# A minibinder at the surface of an SprT-like protein

The target is an SprT-like domain-containing protein from the Cyanobacteriota/Melainabacteria group.

Target sequence: MLVKDAEKLAWQLLKEHKLKDWTYQTNTRKRTLGLCFSQYKRIELSIYFIEHNSPAVVRETLLHEIAHALVGSDQGHNAVWMEMAEKLGVTPRRKSAAAVMPPGPWQATCRGCNRLFSKHRKPKYISGNSCAMCGPKIGRLFYVRIESDSAVPKGAAAMQRQTNTK

Starting binder: MSESESFEEQREKYLDRVEDYIPDDVDAIDLGDSTLKQIELVEKYIENGEDSSLEAVHKKLIEEGFDEDDEEDKEEAKLILKIVKALLQ

The predicted pose of the binder on its target:
């Protein structure tokens, strides 16, 4: 989904659900889909989540966060939250099975099937692991650190100012 | 807890710290206020010398609204415990 289209959708949904004193912004998190900060009346989405997912998946995540906004963050994922999520047409789950995020910076490509394997932290063994599909002879994995992950630091609120850092 | 840091800056630091310990086989997670509170609750529970078993942590999370018989809540409790154990290393 385009980041600009997700912004339009987010402000539309906030208005539709009478959350007019709430705000929306993006962040650059690579492990987190969305966040609801009830103390600040703010919803955030990761730009990486938006860019890697369909409008339907992004809409579901926005409604998940809106359910938190509507019932209060102190409800967690209890029966009160679940009832609200169902009213919004959202599967009452903590994680979306359909959501996709970019790979971690430690990457290895299987030579047998070209599948990408990734880790967010430096692996204990850079070599010696293998792709389960191809086995240890053909599918050996060599992890290298890839810095090309957009060089956008975590929590870079200045990056989302006008969103013109591309 | 610190001196001049804003509440938002402290929250961002905790979120960054938690995000680093999410297991690699989890592609994505929703770390909103409620989830971060649950992680923090379990961290404090274990730091106080309480039972760090999955059963004890799950019972604590049931008090916070987890459904005892929900398999997704049980998997969530496992995830939270993994994250907290990594935070406390």
């Amino acid at each position: 989904m385009l980041v600009k289209d997700a912004e339009k959708l987010a402000w539309q949904l906030l208005k539709e659900h009478k959350l007019k004193d709430w705000t929306y912004q993006t962040n650059t998190r690579k492990r987190t889909l969305g966040l609801c900060f009830s103390q600040y009346k703010r919803i955030e989405l990761s730009i990486y989540f938006i860019e890697h997912n369909s409008p339907a998946v992004v809409r579901e995540t926005l409604l998940h966060e809106i359910a938190h906004a509507l019932v209060g963050s102190d409800q967690g994922h209890n029966a009160v939250w679940m009832e609200m999520a169902e009213k919004l047409g959202v599967t009452p789950r903590r994680k979306s099975a359909a959501a996709v995020m970019p790979p971690g910076p430690w990457q290895a490509t299987c030579r047998g099937c070209n599948r990408l394997f990734s880790k967010h932290r430096k692996p204990k063994y850079i070599s010696g692991n293998s792709c389960a599909m191809c086995g240890p002879k053909i599918g050996r994995l060599f992890y290298v650190r890839i810095e090309s992950d957009s060089a956008v630091p975590k929590g870079a609120a200045a990056m989302q100012r006008q969103t013109n850092t591309k | 807890m610190s001196e001049s840091e804003s509440f938002e800056e402290q929250r961002e630091k905790y979120l960054d710290r938690v995000e680093d310990y999410i297991p690699d086989d989890v592609d994505a997670i929703d770390l909103g206020d409620s989830t971060l509170k649950q992680i923090e609750l379990v961290e404090k529970y274990i730091e106080n010398g309480e039972d760090s078993s999955l059963e004890a942590v799950h019972k604590k999370l049931i008090e916070e609204g987890f459904d005892e018989d929900d398999e997704e809540d049980k998997e969530e409790a496992k995830l939270i415990l993994k994250i907290v154990k990594a935070l406390l290393q």

Every structure and every effect on binding described here comes from computation, with no experimental measurement behind it.

## The first helix and the loops around helix 2

Trial 1 makes I29M in the binder loop before helix 2, and predicted binding is essentially unchanged. I29 grazes target R31, T32 and L33, whereas M29 forms a backbone hydrogen bond with R31. Salt bridges appear elsewhere, but binder F7 loses its packing against target Y40. The starting design remains the reference, the best design so far, on which each trial builds.

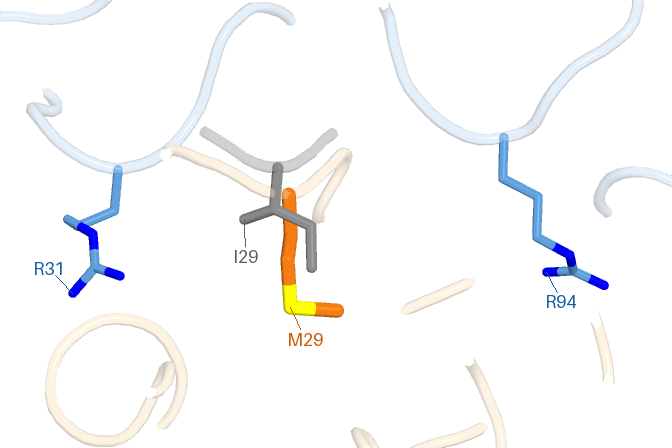
I29M near target R31 and R94, with the old side chain gray, the new one orange and target residues blue. Dashes in these pictures mark polar contacts in a single prediction; a bond that most other predictions lack is treated as absent in the text.

Trial 2 introduces Q10E in helix 1, and the modelled interface holds level. Neither side chain keeps a contact with the target, so the added charge has no evident partner. The reference stands.

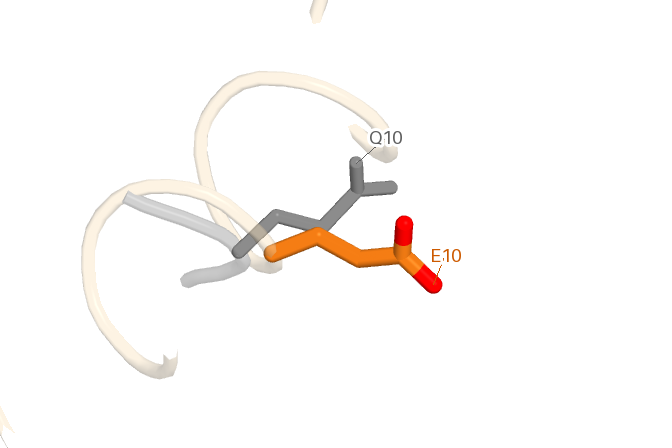
Q10E, with no target residue close enough to be drawn.

In trial 3, E8Q on the same helix leaves predicted binding about where it was. E8 forms a salt bridge with target R42 but lies near the like-charged E44, so removing its charge may cancel both an attraction and a repulsion. The variant's placement is uncertain, making this reading tentative, and E8 stays.

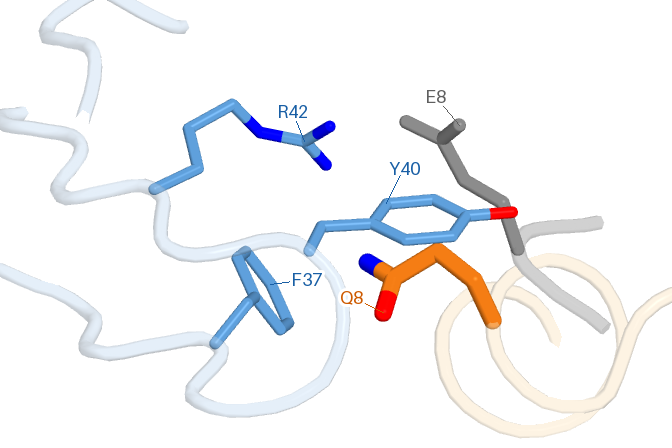
E8Q with target F37, Y40 and R42.

Trial 4 places D67L in the loop before helix 4 and is predicted to strengthen binding. D67 has no lasting target contact, and L67 only brushes target N78. The larger changes lie elsewhere: binder S34 engages target S73 and the G76 backbone, and the I29 backbone bonds to target T32, although binder E19 loses its bond to that threonine. The benefit may therefore come from how the binder settles as a whole. This design becomes the reference.

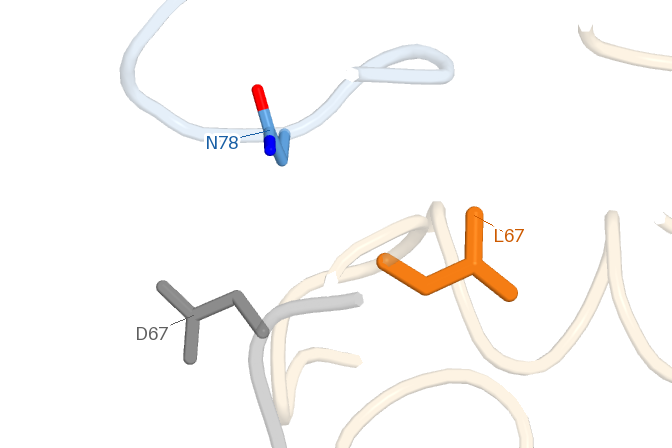
D67L beside target N78, with the old binder laid onto the new pose.

With D30H in the loop before helix 2, trial 5 is about as likely to bind as the reference, by the model. D30 hydrogen-bonds to target H64 and H68 but sits near the negative E65. H30 instead bonds to E65 and rests against L33, T61 and H64. Contacts are both gained and lost elsewhere, including the loss of binder F7's packing against target Y40. The substitution is not kept.

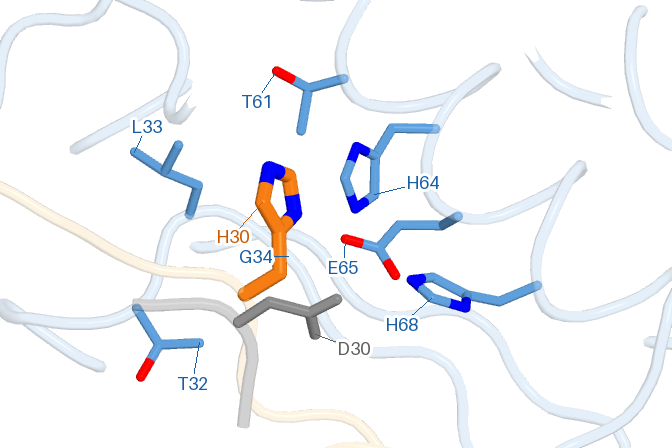
D30H among target T32, L33, G34, T61, H64, E65 and H68.

## The surface around target R31

Trial 6 combines Y21N, at the end of helix 1, with I29M, and the modelled interface improves. Y21 only skims target R121, while N21 bonds to it through the binder backbone. M29 keeps the backbone bonds that I29 makes with target R31 and T32. Binder A28, L31 and F66 gain packing against target R31, T32 and G76, respectively. I29M was neutral on the starting design, but neither substitution is tested alone on this one, so the credit cannot be divided. Both enter the reference.

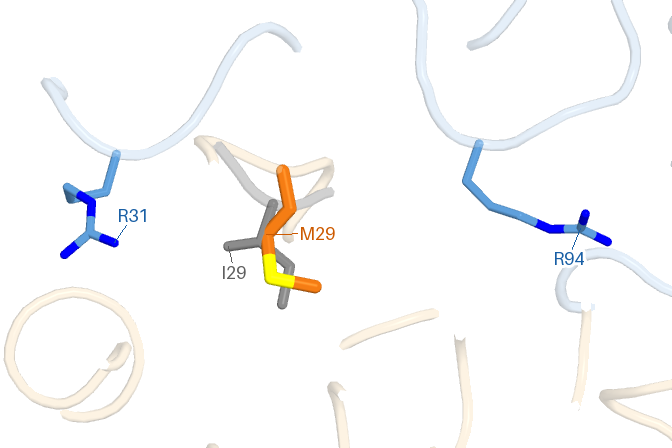
I29M, one of the paired substitutions, with target R31 and R94.

Trial 7 tries M29W, which is predicted to weaken binding. W29 retains the backbone bonds and adds one to target L33, but its neighbor A28 no longer lies against target R31. The rigid indole may fit this loop less comfortably than flexible methionine does, and M29 is retained.

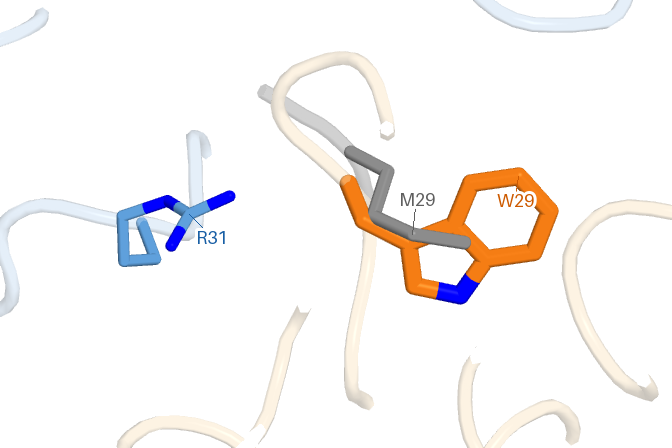
M29W next to target R31.

In trial 8, M29Y makes the binder far less likely to bind, by the model. M29 supports backbone bonds to target R31 and T32, whereas the tyrosine variant cannot be placed reliably enough to assign contacts. Both aromatic replacements fare poorly, which suggests a preference for an aliphatic side chain, though size alone cannot explain why tyrosine does worse than tryptophan. The reference is unchanged.

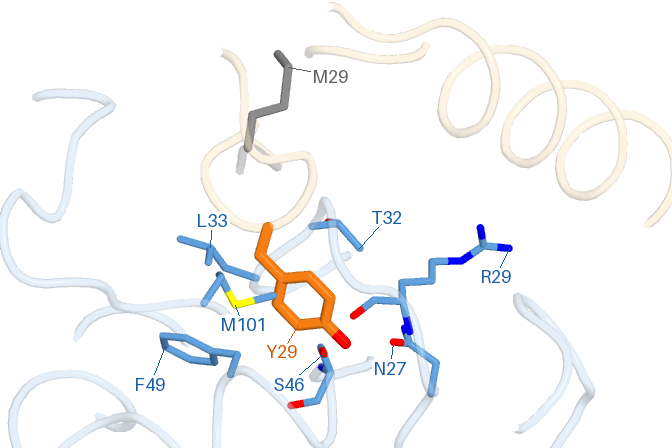
M29Y laid onto the earlier design's pose, among target N27, R29, T32, L33, S46, F49 and M101.

Trial 9 pairs R11E in helix 1 with I22E in the following loop, and the modelled interface deteriorates sharply. R11 lightly touches target Q39 and Y40, while I22 lies against R31 and bonds to it through its backbone. The variant has no dependable pose. Losing the hydrophobic contact at 22 or reversing the charge at 11 could be responsible, and both substitutions are dropped.

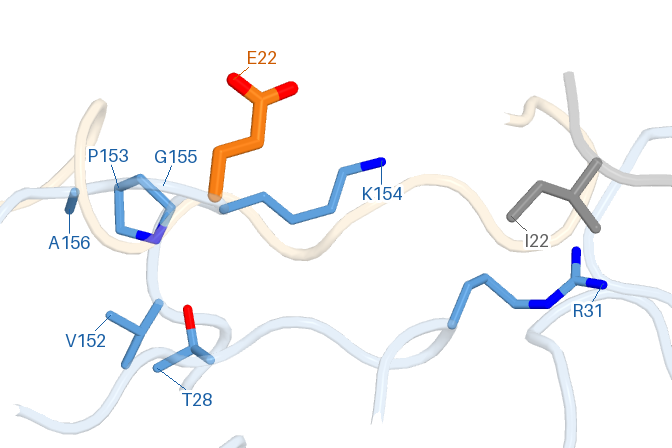
I22E laid onto the earlier design's pose, near target T28, R31 and V152 through A156.

## Helix 4 and the target's histidine pocket

Trial 10 makes E72D in helix 4, with little effect on predicted binding. E72 lies along target R93 and forms a salt bridge with it, while the shorter D72 merely grazes R94. Binder A28 also loses contact with target R31. The salt bridge appears dispensable, but the reference keeps E72.

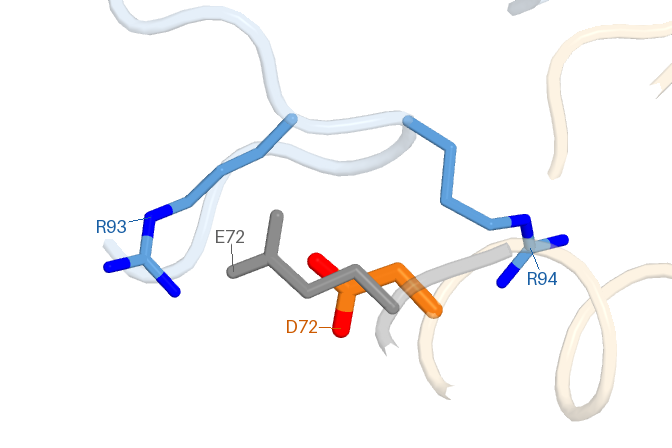
E72D with target R93 and R94.

Trial 11 returns to D30H, and the binder is more likely to bind, by the model. As before, histidine gives up aspartate's bonds to target H64 and H68, bonds to E65 and fits against L33, T61 and H64. It now also nestles against E65, and no contacts are lost elsewhere. Replacing a repelled carboxylate with a ring that can donate a hydrogen bond suits this pocket, but the benefit seems to depend on context: unlike trial 5, this design carries N21 and M29. H30 joins the reference.

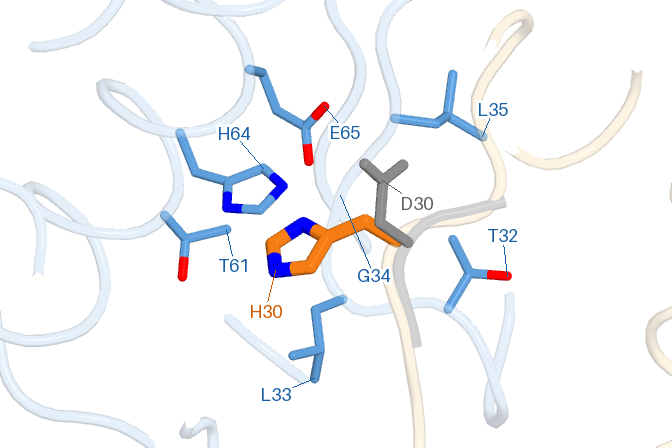
D30H surrounded by target T32, L33, G34, L35, T61, H64 and E65.

## Polar contacts along the flanks

Trial 12 puts K37F in helix 2 and is predicted to weaken binding. K37 lies against target S73, hydrogen-bonds to it and forms a salt bridge with D74. F37 preserves only the packing, and binder F7 loses its backbone bond to target Y40. This polar patch probably needs the charged amino group, so K37 stays.

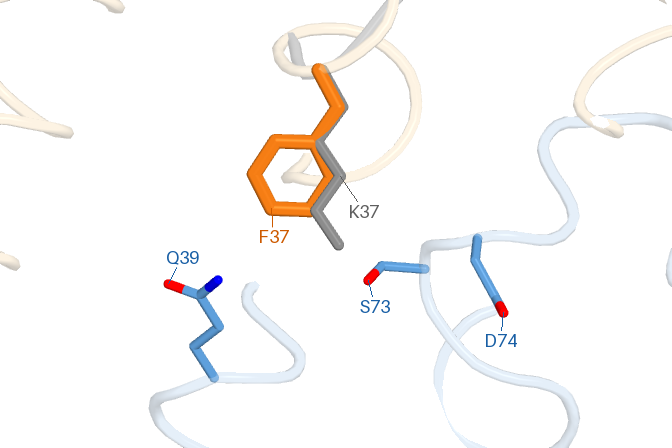
K37F facing target Q39, S73 and D74.

With F7Y in helix 1 and E43K in helix 2, the modelled interface deteriorates in trial 13. The F7 backbone bonds to target Y40, which Y7 scarcely reaches. Position 43 has no persistent target contact in either form. The lost bond may matter, but an indirect effect of the charge reversal is also possible. Neither substitution is carried forward.

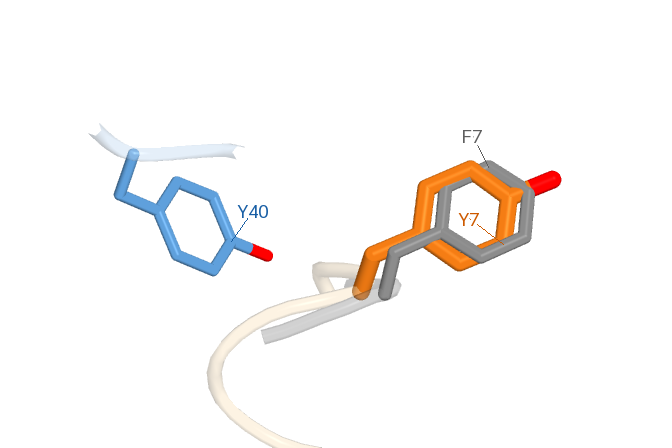
F7Y beside target Y40.

Trial 14 joins I22F with E76D in helix 4, and predicted binding weakens greatly. F22 keeps isoleucine's contacts with target R31 and adds a backbone bond to R121. D76 still bonds to target H77 and gains a salt bridge with R94, but no longer rests against H77. Binder F7 again loses its bond to target Y40. With several contacts gained, these changes do not explain so large a decline, and the reference stands.

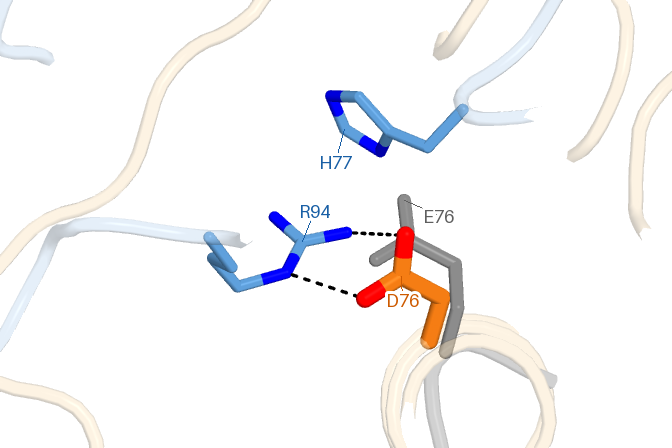
E76D with target H77 and R94.

In trial 15, the loop substitutions D24Y and L67H are predicted to weaken binding severely. D24 lies against target K119 and H120 and bonds to the backbone of H120 and R121, while Y24 keeps only the K119 contact. H67, like L67, makes only glancing contact. Binder H30 also slips away from target T61, and the F7 bond is lost. A compact carboxylate seems well suited to accepting these backbone bonds, although D24Y is not tested alone. The pair is discarded.

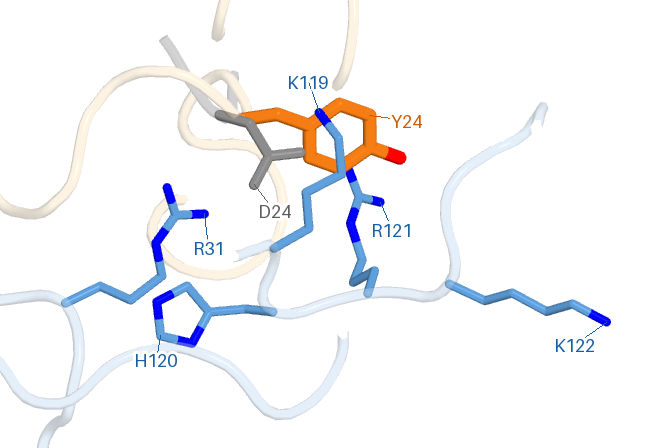
D24Y near target R31, K119, H120, R121 and K122.

Trial 16 couples F7Y with D73Q in helix 4, leaving the modelled interface about as good as the reference. Y7 trades the backbone bond for packing against target Q39 and Y40. Q73 bonds to the backbone of target H77, which D73 only approaches. Tyrosine at 7 can thus be tolerated, perhaps with help from Q73, but neither is kept.

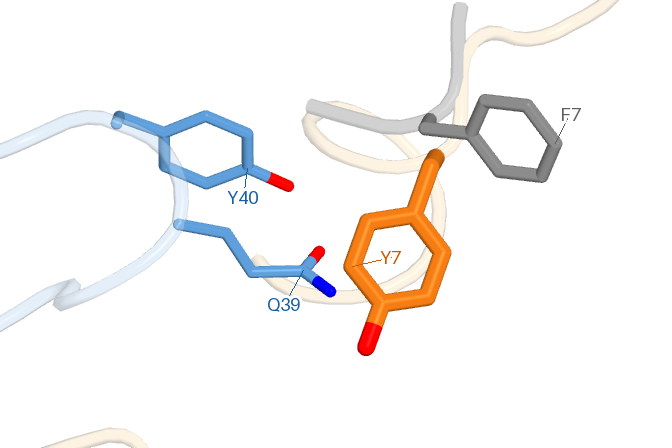
F7Y against target Q39 and Y40.

Trial 17 makes D70E in the loop before helix 4, and predicted binding hardly moves. D70 has no regular partner, and the longer E70 just reaches target R94. The F7 bond to target Y40 disappears here too, suggesting that its loss alone does not explain the earlier declines. D70 remains.

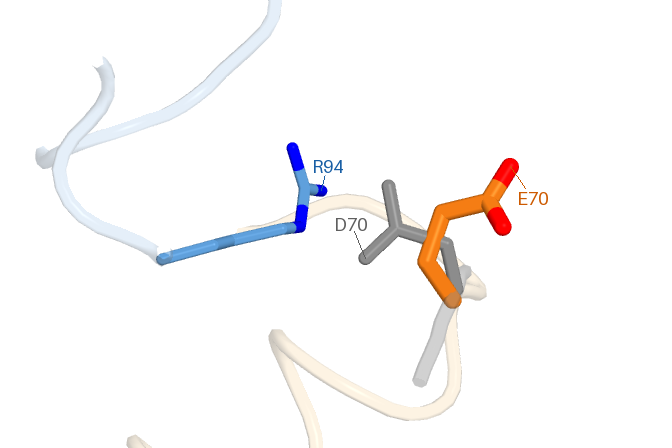
D70E near target R94.

## The whole interface

The best design is that of trial 11, carrying Y21N, I29M, D30H and D67L. It is predicted to bind far better than the start, with a confidently modelled interface.

Final binder: MSESESFEEQREKYLDRVEDNIPDDVDAMHLGDSTLKQIELVEKYIENGEDSSLEAVHKKLIEEGFLEDDEEDKEEAKLILKIVKALLQ

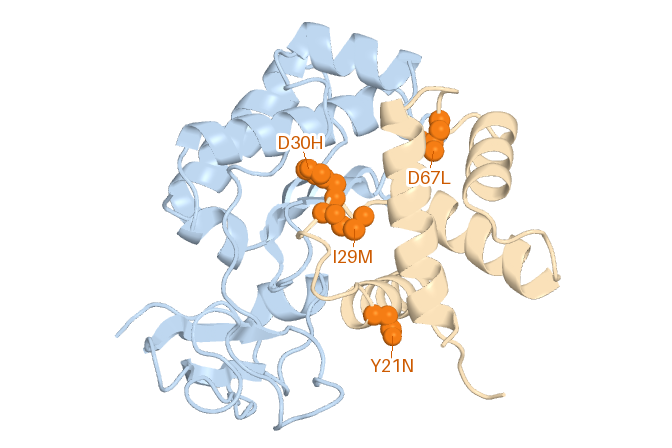
The final complex, with the target pale blue, the binder pale orange and the side chains that differ from the start as orange spheres.

The predictions favor an acidic face on helix 1, where binder E8, E12, D16, E19 and D20 meet target R29, R42 and K154. The following loop holds target R31 through backbone bonds and packing from I22 and A28, while M29 pairs with the target backbone. They also favor aspartate at 24 for the H120–R121 backbone, histidine at 30 beside target E65 when N21 and M29 are present, and lysine at 37 for target S73 and D74. Binder F66, E68 and E76 cover the target stretch from D74 to A79, with leucine preferred to aspartate at 67 despite little direct contact.

The substitutions tried at binder positions 10, 70 and 72 make little predicted difference. The models argue against aromatic side chains at 29 and 37 and, less conclusively because those substitutions come in pairs, against replacing I22 or D24.